# Fitting a minibinder to a tetratricopeptide repeat protein

A helical surface that mixes greasy side chains with charged ones poses a chemical problem: a binder must cover the nonpolar patches without stranding the charges away from water. Our target, a tetratricopeptide repeat-containing protein from Actinomycetes, has such a surface, and the binder is a 92-residue miniprotein.

Target sequence: MDLDSPVLRMCQDGMRAEAEGRPAAARTLFRLAWDASRDDYEACVAAHYLARQQSDPEEILYWNREALARADKVGDDRVAAFYPSLHVGVGLAYERLGDPDRARVAFDRAREHVPALPPGEYGDLLRAAITEGLARLHGPQD

Starting design: MSREELLLKNDFFSGLFSAASSFESGKYSEEQKKKLEKAFRILIDMYDDDIPLSPDEIEFLKELIEEAEKKGDKYLKLMVETALDRFERRKR

Backbone model:
């Protein structure tokens, strides 16, 4: 991570605004970060935070898919741990849009990336979300 | 607490930035900090509420870019320049 990157610093200040209960400021900073991004890593991070700020599942899907496309272009270990959450975001969006087949594909892909998750609470939450998503989408009986 | 709320609080991206510096600056006087607050409200109105910039607001933001450049504040300069560029592109 480049600590001198103004774009990543906008993302940090957006997260701080979010934690302080200032969602309009957070959204503005994440949009600024996206507009100002100069490489795929910065664009991926900004798109991830924009997806989190959306309430419309079509917008959530759009920004998670943009983040995935940019992560693919980065293509190294810096983004490996991003994939489970990005694919879960796509899966949840497809469920809300009434497309369980595409939701299932997204959750399957999130599961494939589980080994990249760190140990601890964050990783446990994502592993559980993936398991629960697949259970919803495959039904109780096969 | 819902699983979604727990995921938001435990976002891996958030952990990556925990040690990094905030929006704070020691480079600005109290009067200049008030100008920064005004600028940020203008940017929020434009980005979040789609309120177009007035000619006076454009001039104010351009003056702020010049001040940021004199102080070597790359962050503030990029933020305001990006906002003005987005506004100008939307007019086309």

All structures and binding outcomes here come from computation, and none has been measured. Each mutant is made from, and compared with, the best design so far. Substitutions are always in the binder.

## Mutant 1

What do Phe40His and Tyr47Phe, both in helix 2, do?

Prediction: The mutant ranks far worse, with no reliable binding pose. Before, Phe40 covers target Ala25 and Leu29, while Tyr47 lies against target Thr28, Arg31 and Leu32 and hydrogen-bonds to Asp35. A more polar ring at 40 or the missing hydroxyl at 47 could be responsible.

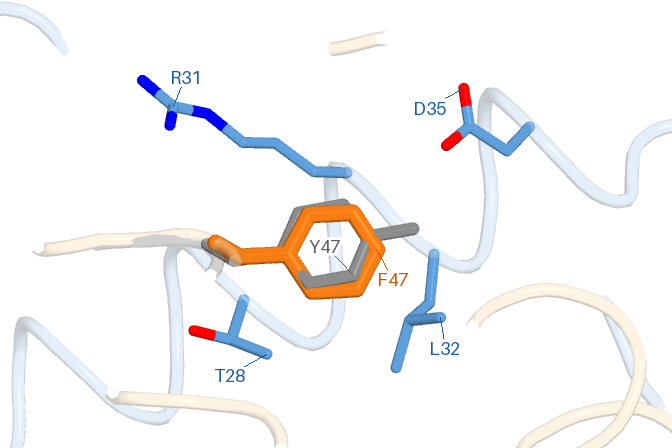
Tyr47Phe beside target Thr28, Arg31, Leu32 and Asp35, with the old side chain gray, the new one orange and target residues blue. Throughout, dashed lines are the polar contacts of just the one model drawn; the text follows the consensus of the predictions, so the two can differ.

## Mutant 2

How do Phe17Tyr in the loop and Tyr75Asp in helix 4 fare?

Prediction: This is expected to be a much weaker binder, and its placement is uncertain. Phe17 originally meets target Gln12 and Met15. Tyr75 covers target Pro6, Arg9 and Met10 and hydrogen-bonds to Asp13, which an aspartate might instead repel.

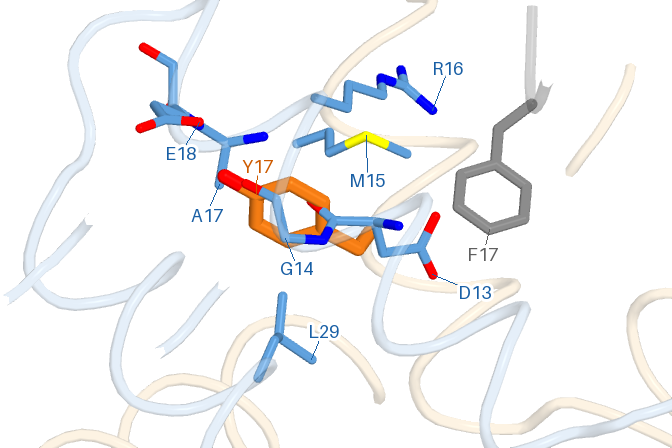
Phe17Tyr, overlaid on the earlier pose, near target Met15, Arg16 and Glu18.

## Mutant 3

What follows from Phe12Met in the loop with Ile44Phe in helix 2?

Prediction: The mutant ranks far lower. The binder shifts, and Met12 loses the hold Phe12 had on target Phe82 and Tyr122. Phe44 still meets target Ala25 and Thr28, but its bulk may help displace nearby binder Asp48 from target Ala24.

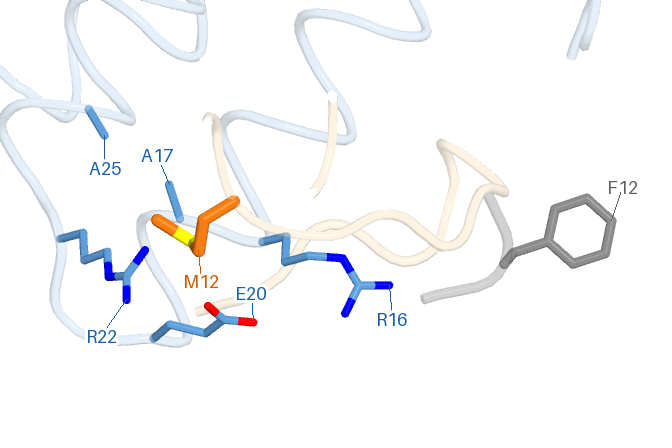
Phe12Met, with the old binder overlaid on the new pose, near target Arg16, Glu20 and Arg22.

## Mutant 4

What about Leu6Ile in helix 1 with Tyr75Phe?

Prediction: The effect is negative. The pose moves and Ile6 merely grazes target Leu125. Phe75 keeps the ring contacts but cannot hydrogen-bond to target Asp13, suggesting that the hydroxyl matters.

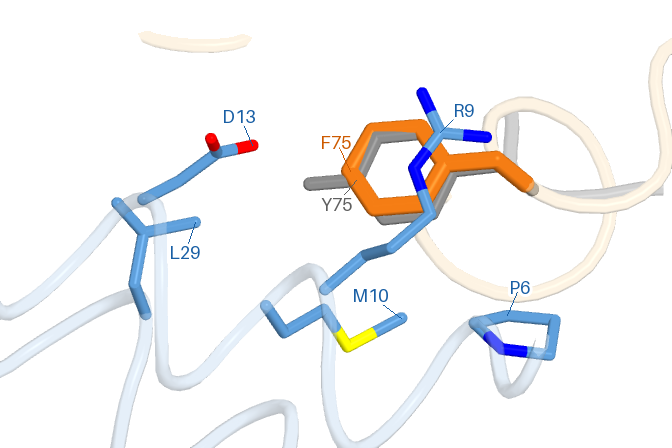
Tyr75Phe beside target Pro6, Arg9, Met10 and Asp13.

## Mutant 5

How do Arg3Leu and Asn10Leu in helix 1 compare?

Prediction: The ranking is essentially unchanged. Position 3 loses a faint contact with target Glu132, and Leu10 keeps target Tyr122 but loses Leu125. The added greasiness buys no new contact.

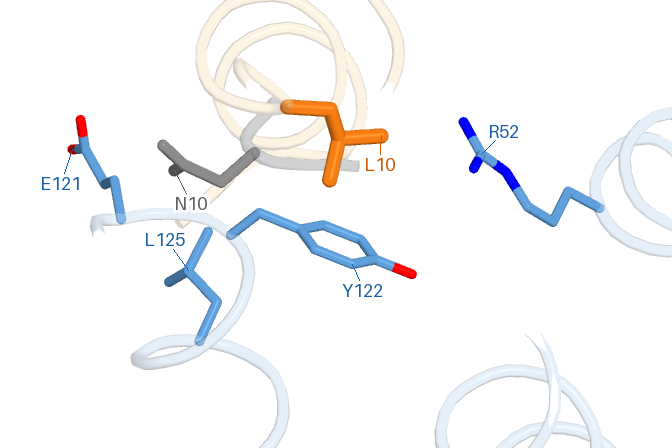
Asn10Leu near target Tyr122 and Leu125.

## Mutant 6

What happens with the loop substitutions Ser22Glu and Glu24Gln?

Prediction: The mutant ranks about the same. Position 22 gives up a backbone hydrogen bond to target Arg9, apparently at little cost. Neither residue at 24 engages the target steadily.

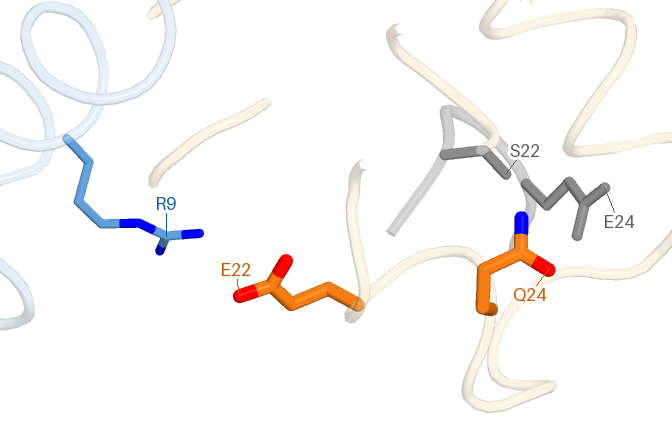
Ser22Glu and Glu24Gln, with the old binder overlaid on the new pose, near target Arg9.

## Mutant 7

What is the effect of Phe13Leu in the loop with Ile44Arg?

Prediction: It is strongly negative. Phe13 nestles against target Val45, Tyr49 and Phe82, but in the shifted pose Leu13 has no lasting partner. Arg44 only brushes target Thr28, and its charge probably suits the small patch at Ala25 poorly.

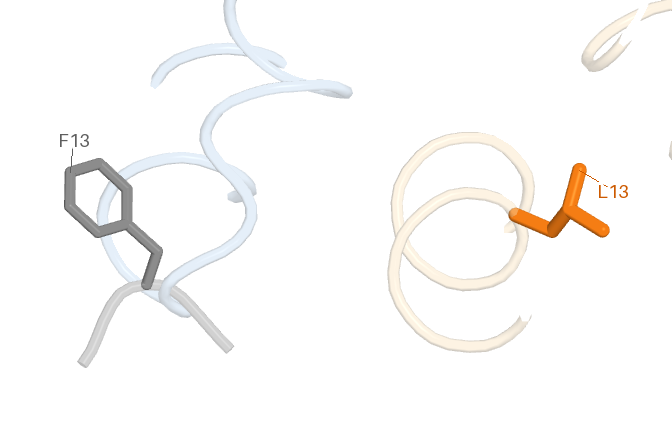
Phe13Leu, with the old binder overlaid on the new pose and no target residue close enough to draw.

## Mutant 8

How does helix 4 respond to Tyr75Gln and Met79Phe?

Prediction: The design ranks far worse and finds no dependable pose. Glutamine lacks the broad face of Tyr75. A rigid ring may also fit poorly where flexible Met79 lay against target Met10 and Leu32.

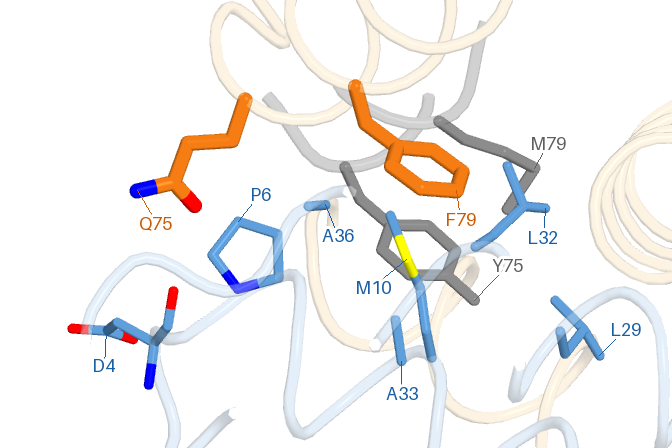
Tyr75Gln and Met79Phe, overlaid on the earlier pose, near target Pro6, Met10 and Leu32.

## Mutant 9

What do Phe13Met and Glu24Arg do in the loop?

Prediction: A much weaker binder is expected, with no clear placement. Glu24 had no steady partner, so suspicion falls on removing the ring beside target Tyr49 and Phe82, although the charge reversal could contribute.

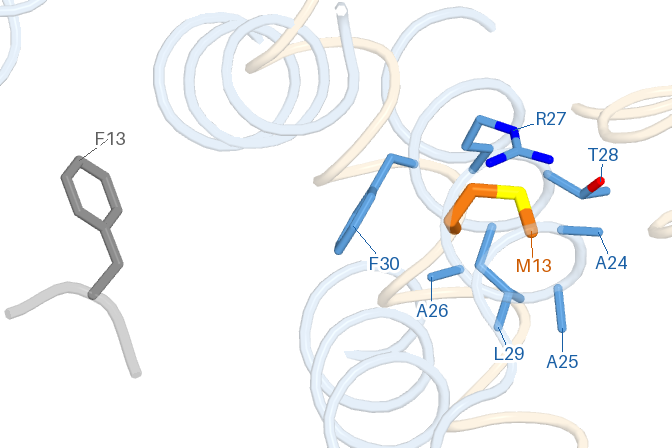
Phe13Met, overlaid on the earlier pose, near target Ala25, Thr28 and Leu29.

## Mutant 10

What if Phe13Leu is paired with Tyr47Phe?

Prediction: The pair ranks far lower. Leu13 again disengages, and Phe47 keeps target Arg31 and Leu32 but loses Thr28 and the bond to Asp35. As the pose shifts, binder Phe40, Ile44 and Asp48 also shed contacts, loosening helix 2.

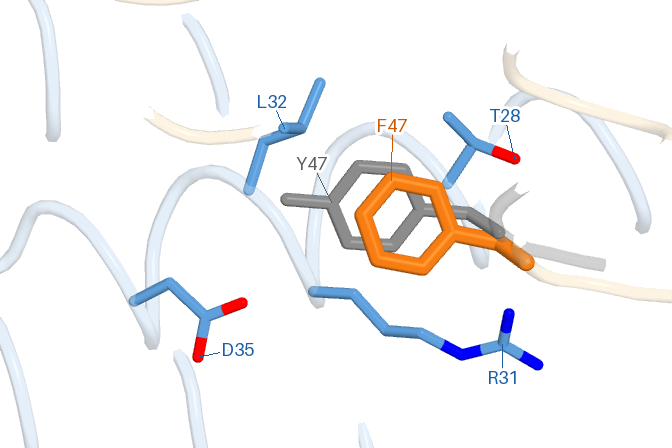
Tyr47Phe beside target Thr28, Arg31, Leu32 and Asp35.

## Mutant 11

How do Phe12Pro and Ala20Val in the loop fare?

Prediction: The mutant ranks better and becomes the best design so far, so both substitutions are carried forward. Pro12 keeps target Tyr122 but loses Phe82, while Val20 skims target Gln12 and no longer reaches Leu3. These contacts do not explain the gain; proline may stiffen the loop in a useful shape.

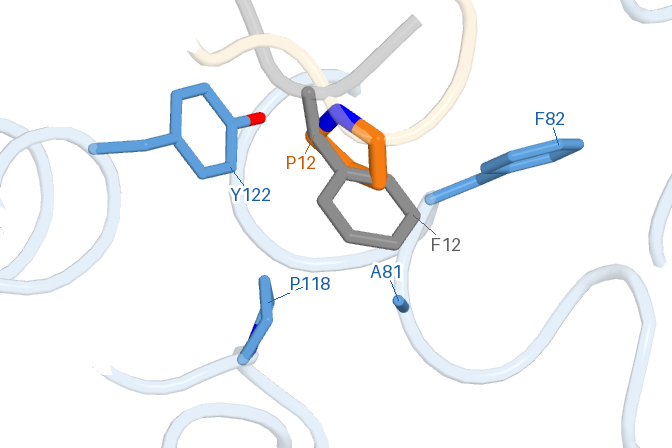
Phe12Pro near target Phe82 and Tyr122.

## Mutant 12

What comes of Phe13Ile with Ile44Gly?

Prediction: The effect is strongly negative, leaving no trustworthy pose. Isoleucine replaces a ring that now contacts target Val45, His48, Tyr49 and Phe82. Glycine removes the side chain covering target Ala25 and Thr28 and may destabilize helix 2.

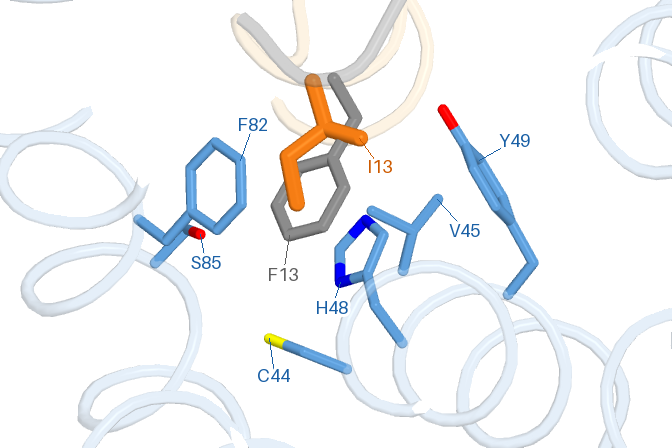
Phe13Ile near target Val45, His48, Tyr49 and Phe82.

## Mutant 13

What about Asn10Leu together with Tyr47Leu?

Prediction: This is expected to be a weaker binder. Leu10 rests against target Tyr122 and Leu125. Leu47 keeps target Thr28 and Leu32 but loses the hydrogen bonds to Arg31 and Asp35. Since Asn10Leu appeared in a neutral mutant earlier, position 47 is the likelier cause.

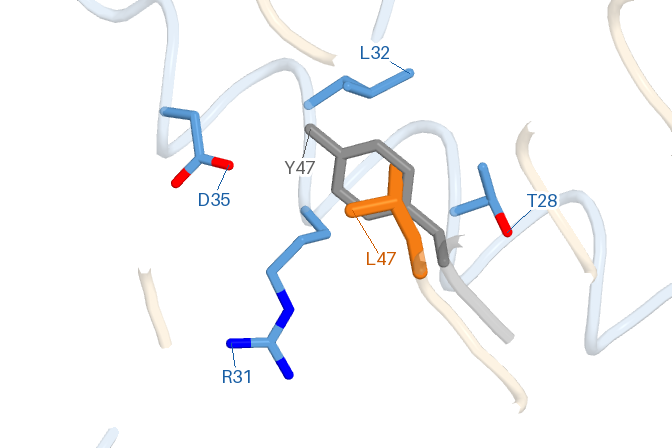
Tyr47Leu beside target Thr28, Arg31, Leu32 and Asp35.

## Mutant 14

How do Pro12Ile and Phe40Val compare?

Prediction: They rank far worse, and the pose is unresolved. Isoleucine lacks the backbone constraint of Pro12, which lay against target Tyr122. Valine may be too short to cover target Ala25 and Leu29 as Phe40 does.

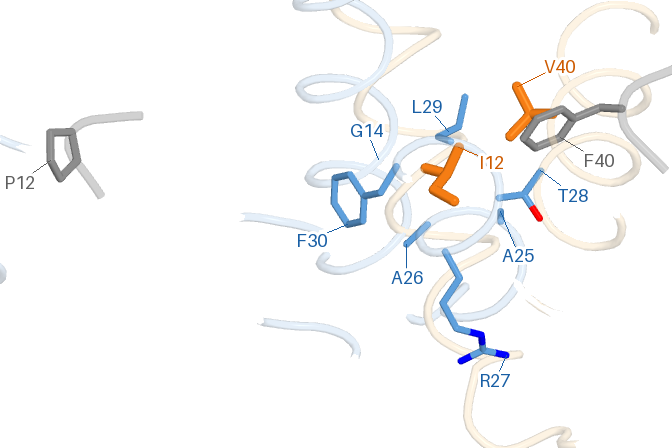
Pro12Ile and Phe40Val, overlaid on the earlier pose, near target Ala25, Thr28 and Leu29.

## Mutant 15

What follows from Glu24Ser with Leu78Met in helix 4?

Prediction: The effect is roughly neutral, and neither substitution is kept. Ser24 grazes target Arg9. Met78 retains target Pro6 and Ala36 and trades Met10 for Arg38, while binder Met79 picks up Met10, perhaps compensating.

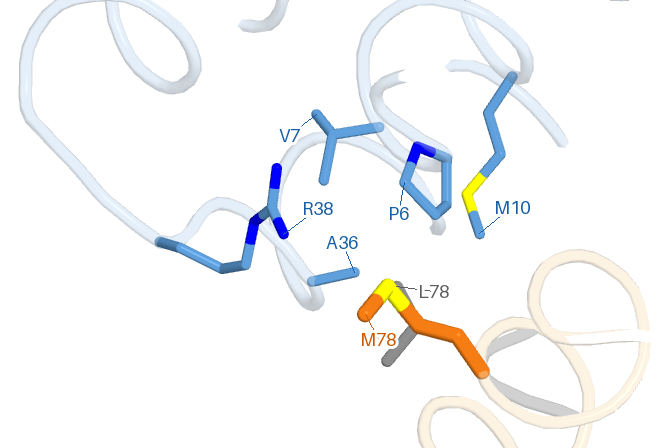
Leu78Met near target Pro6, Met10, Ala36 and Arg38.

## Mutant 16

What do Val20Phe and Tyr75His do?

Prediction: The mutant ranks far lower. Phe20 finds no steady partner. His75 still meets target Pro6 and hydrogen-bonds to Arg9, but loses Met10 and Asp13, suggesting that a smaller polar ring cannot do both of tyrosine's jobs.

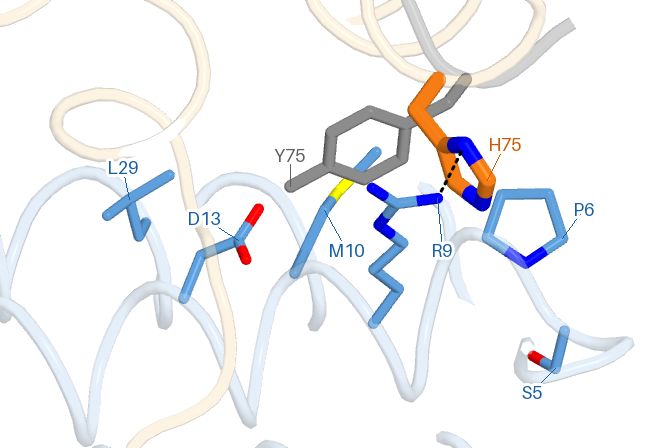
Tyr75His beside target Pro6, Arg9, Met10 and Asp13.

## Mutant 17

What happens with Asp11Ser and Ser21Pro in the loop?

Prediction: This is expected to be a stronger binder, and both substitutions are kept. Ser11 trades a salt bridge to target Arg52 and a hydrogen bond to His48 for light contacts with Met15, Tyr49 and Tyr122. Pro21 brushes target Asp13 instead of Gln12 and Arg16, and binder Met79 gains target Met10. The contacts hardly explain the improvement; loop stiffening is again plausible.

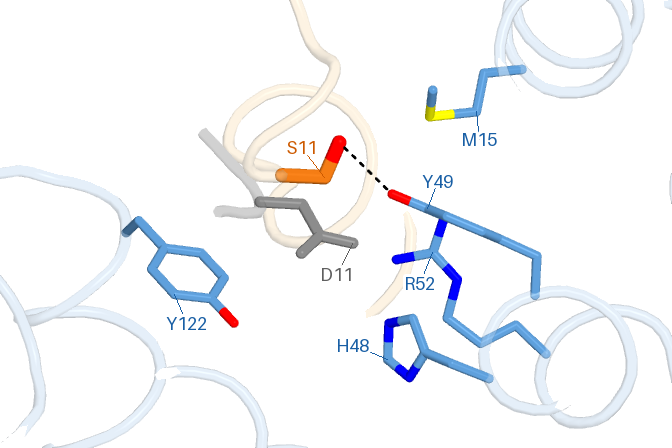
Asp11Ser near target Met15, His48, Tyr49, Arg52 and Tyr122.

## What this target wants

Mutant 17 is the best overall, combining Asp11Ser, Phe12Pro, Ala20Val and Ser21Pro. It ranks far higher than the start, with a confidently predicted interface.

Final design: MSREELLLKNSPFSGLFSAVPSFESGKYSEEQKKKLEKAFRILIDMYDDDIPLSPDEIEFLKELIEEAEKKGDKYLKLMVETALDRFERRKR

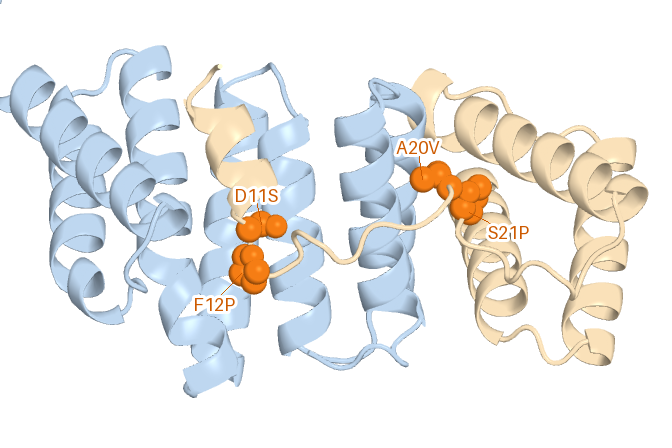
The final complex, with the target pale blue, the binder pale orange and the substituted side chains as orange spheres.

The predictions favor nonpolar cover edged with polar partners. Binder Tyr47 and Tyr75 provide both, laying their rings on the target's helices and hydrogen-bonding to its Asp35 and Asp13. Phe40 and Ile44 cover the patch around target Ala25, while position 78, which appears to accept leucine or methionine, and Met79 cover the one around target Met10 and Leu32. Binder Leu6 and Leu7 meet target Leu125, and Arg3, Asp48 and Arg86 form salt bridges with target Glu132, Arg27 and Asp35.

In the loop, the predictions favor the pairs that introduce proline at 12 and 21, and position 24 seems tolerant. They also favor keeping Phe13, although it is not among the final model's main contacts.

Avoid replacing either tyrosine, removing the ring at 13 or 40, or putting a bulky, charged or glycine residue at 44. Every mutant that does so ranks lower, but substitutions always come in pairs, so each single-position preference remains an inference.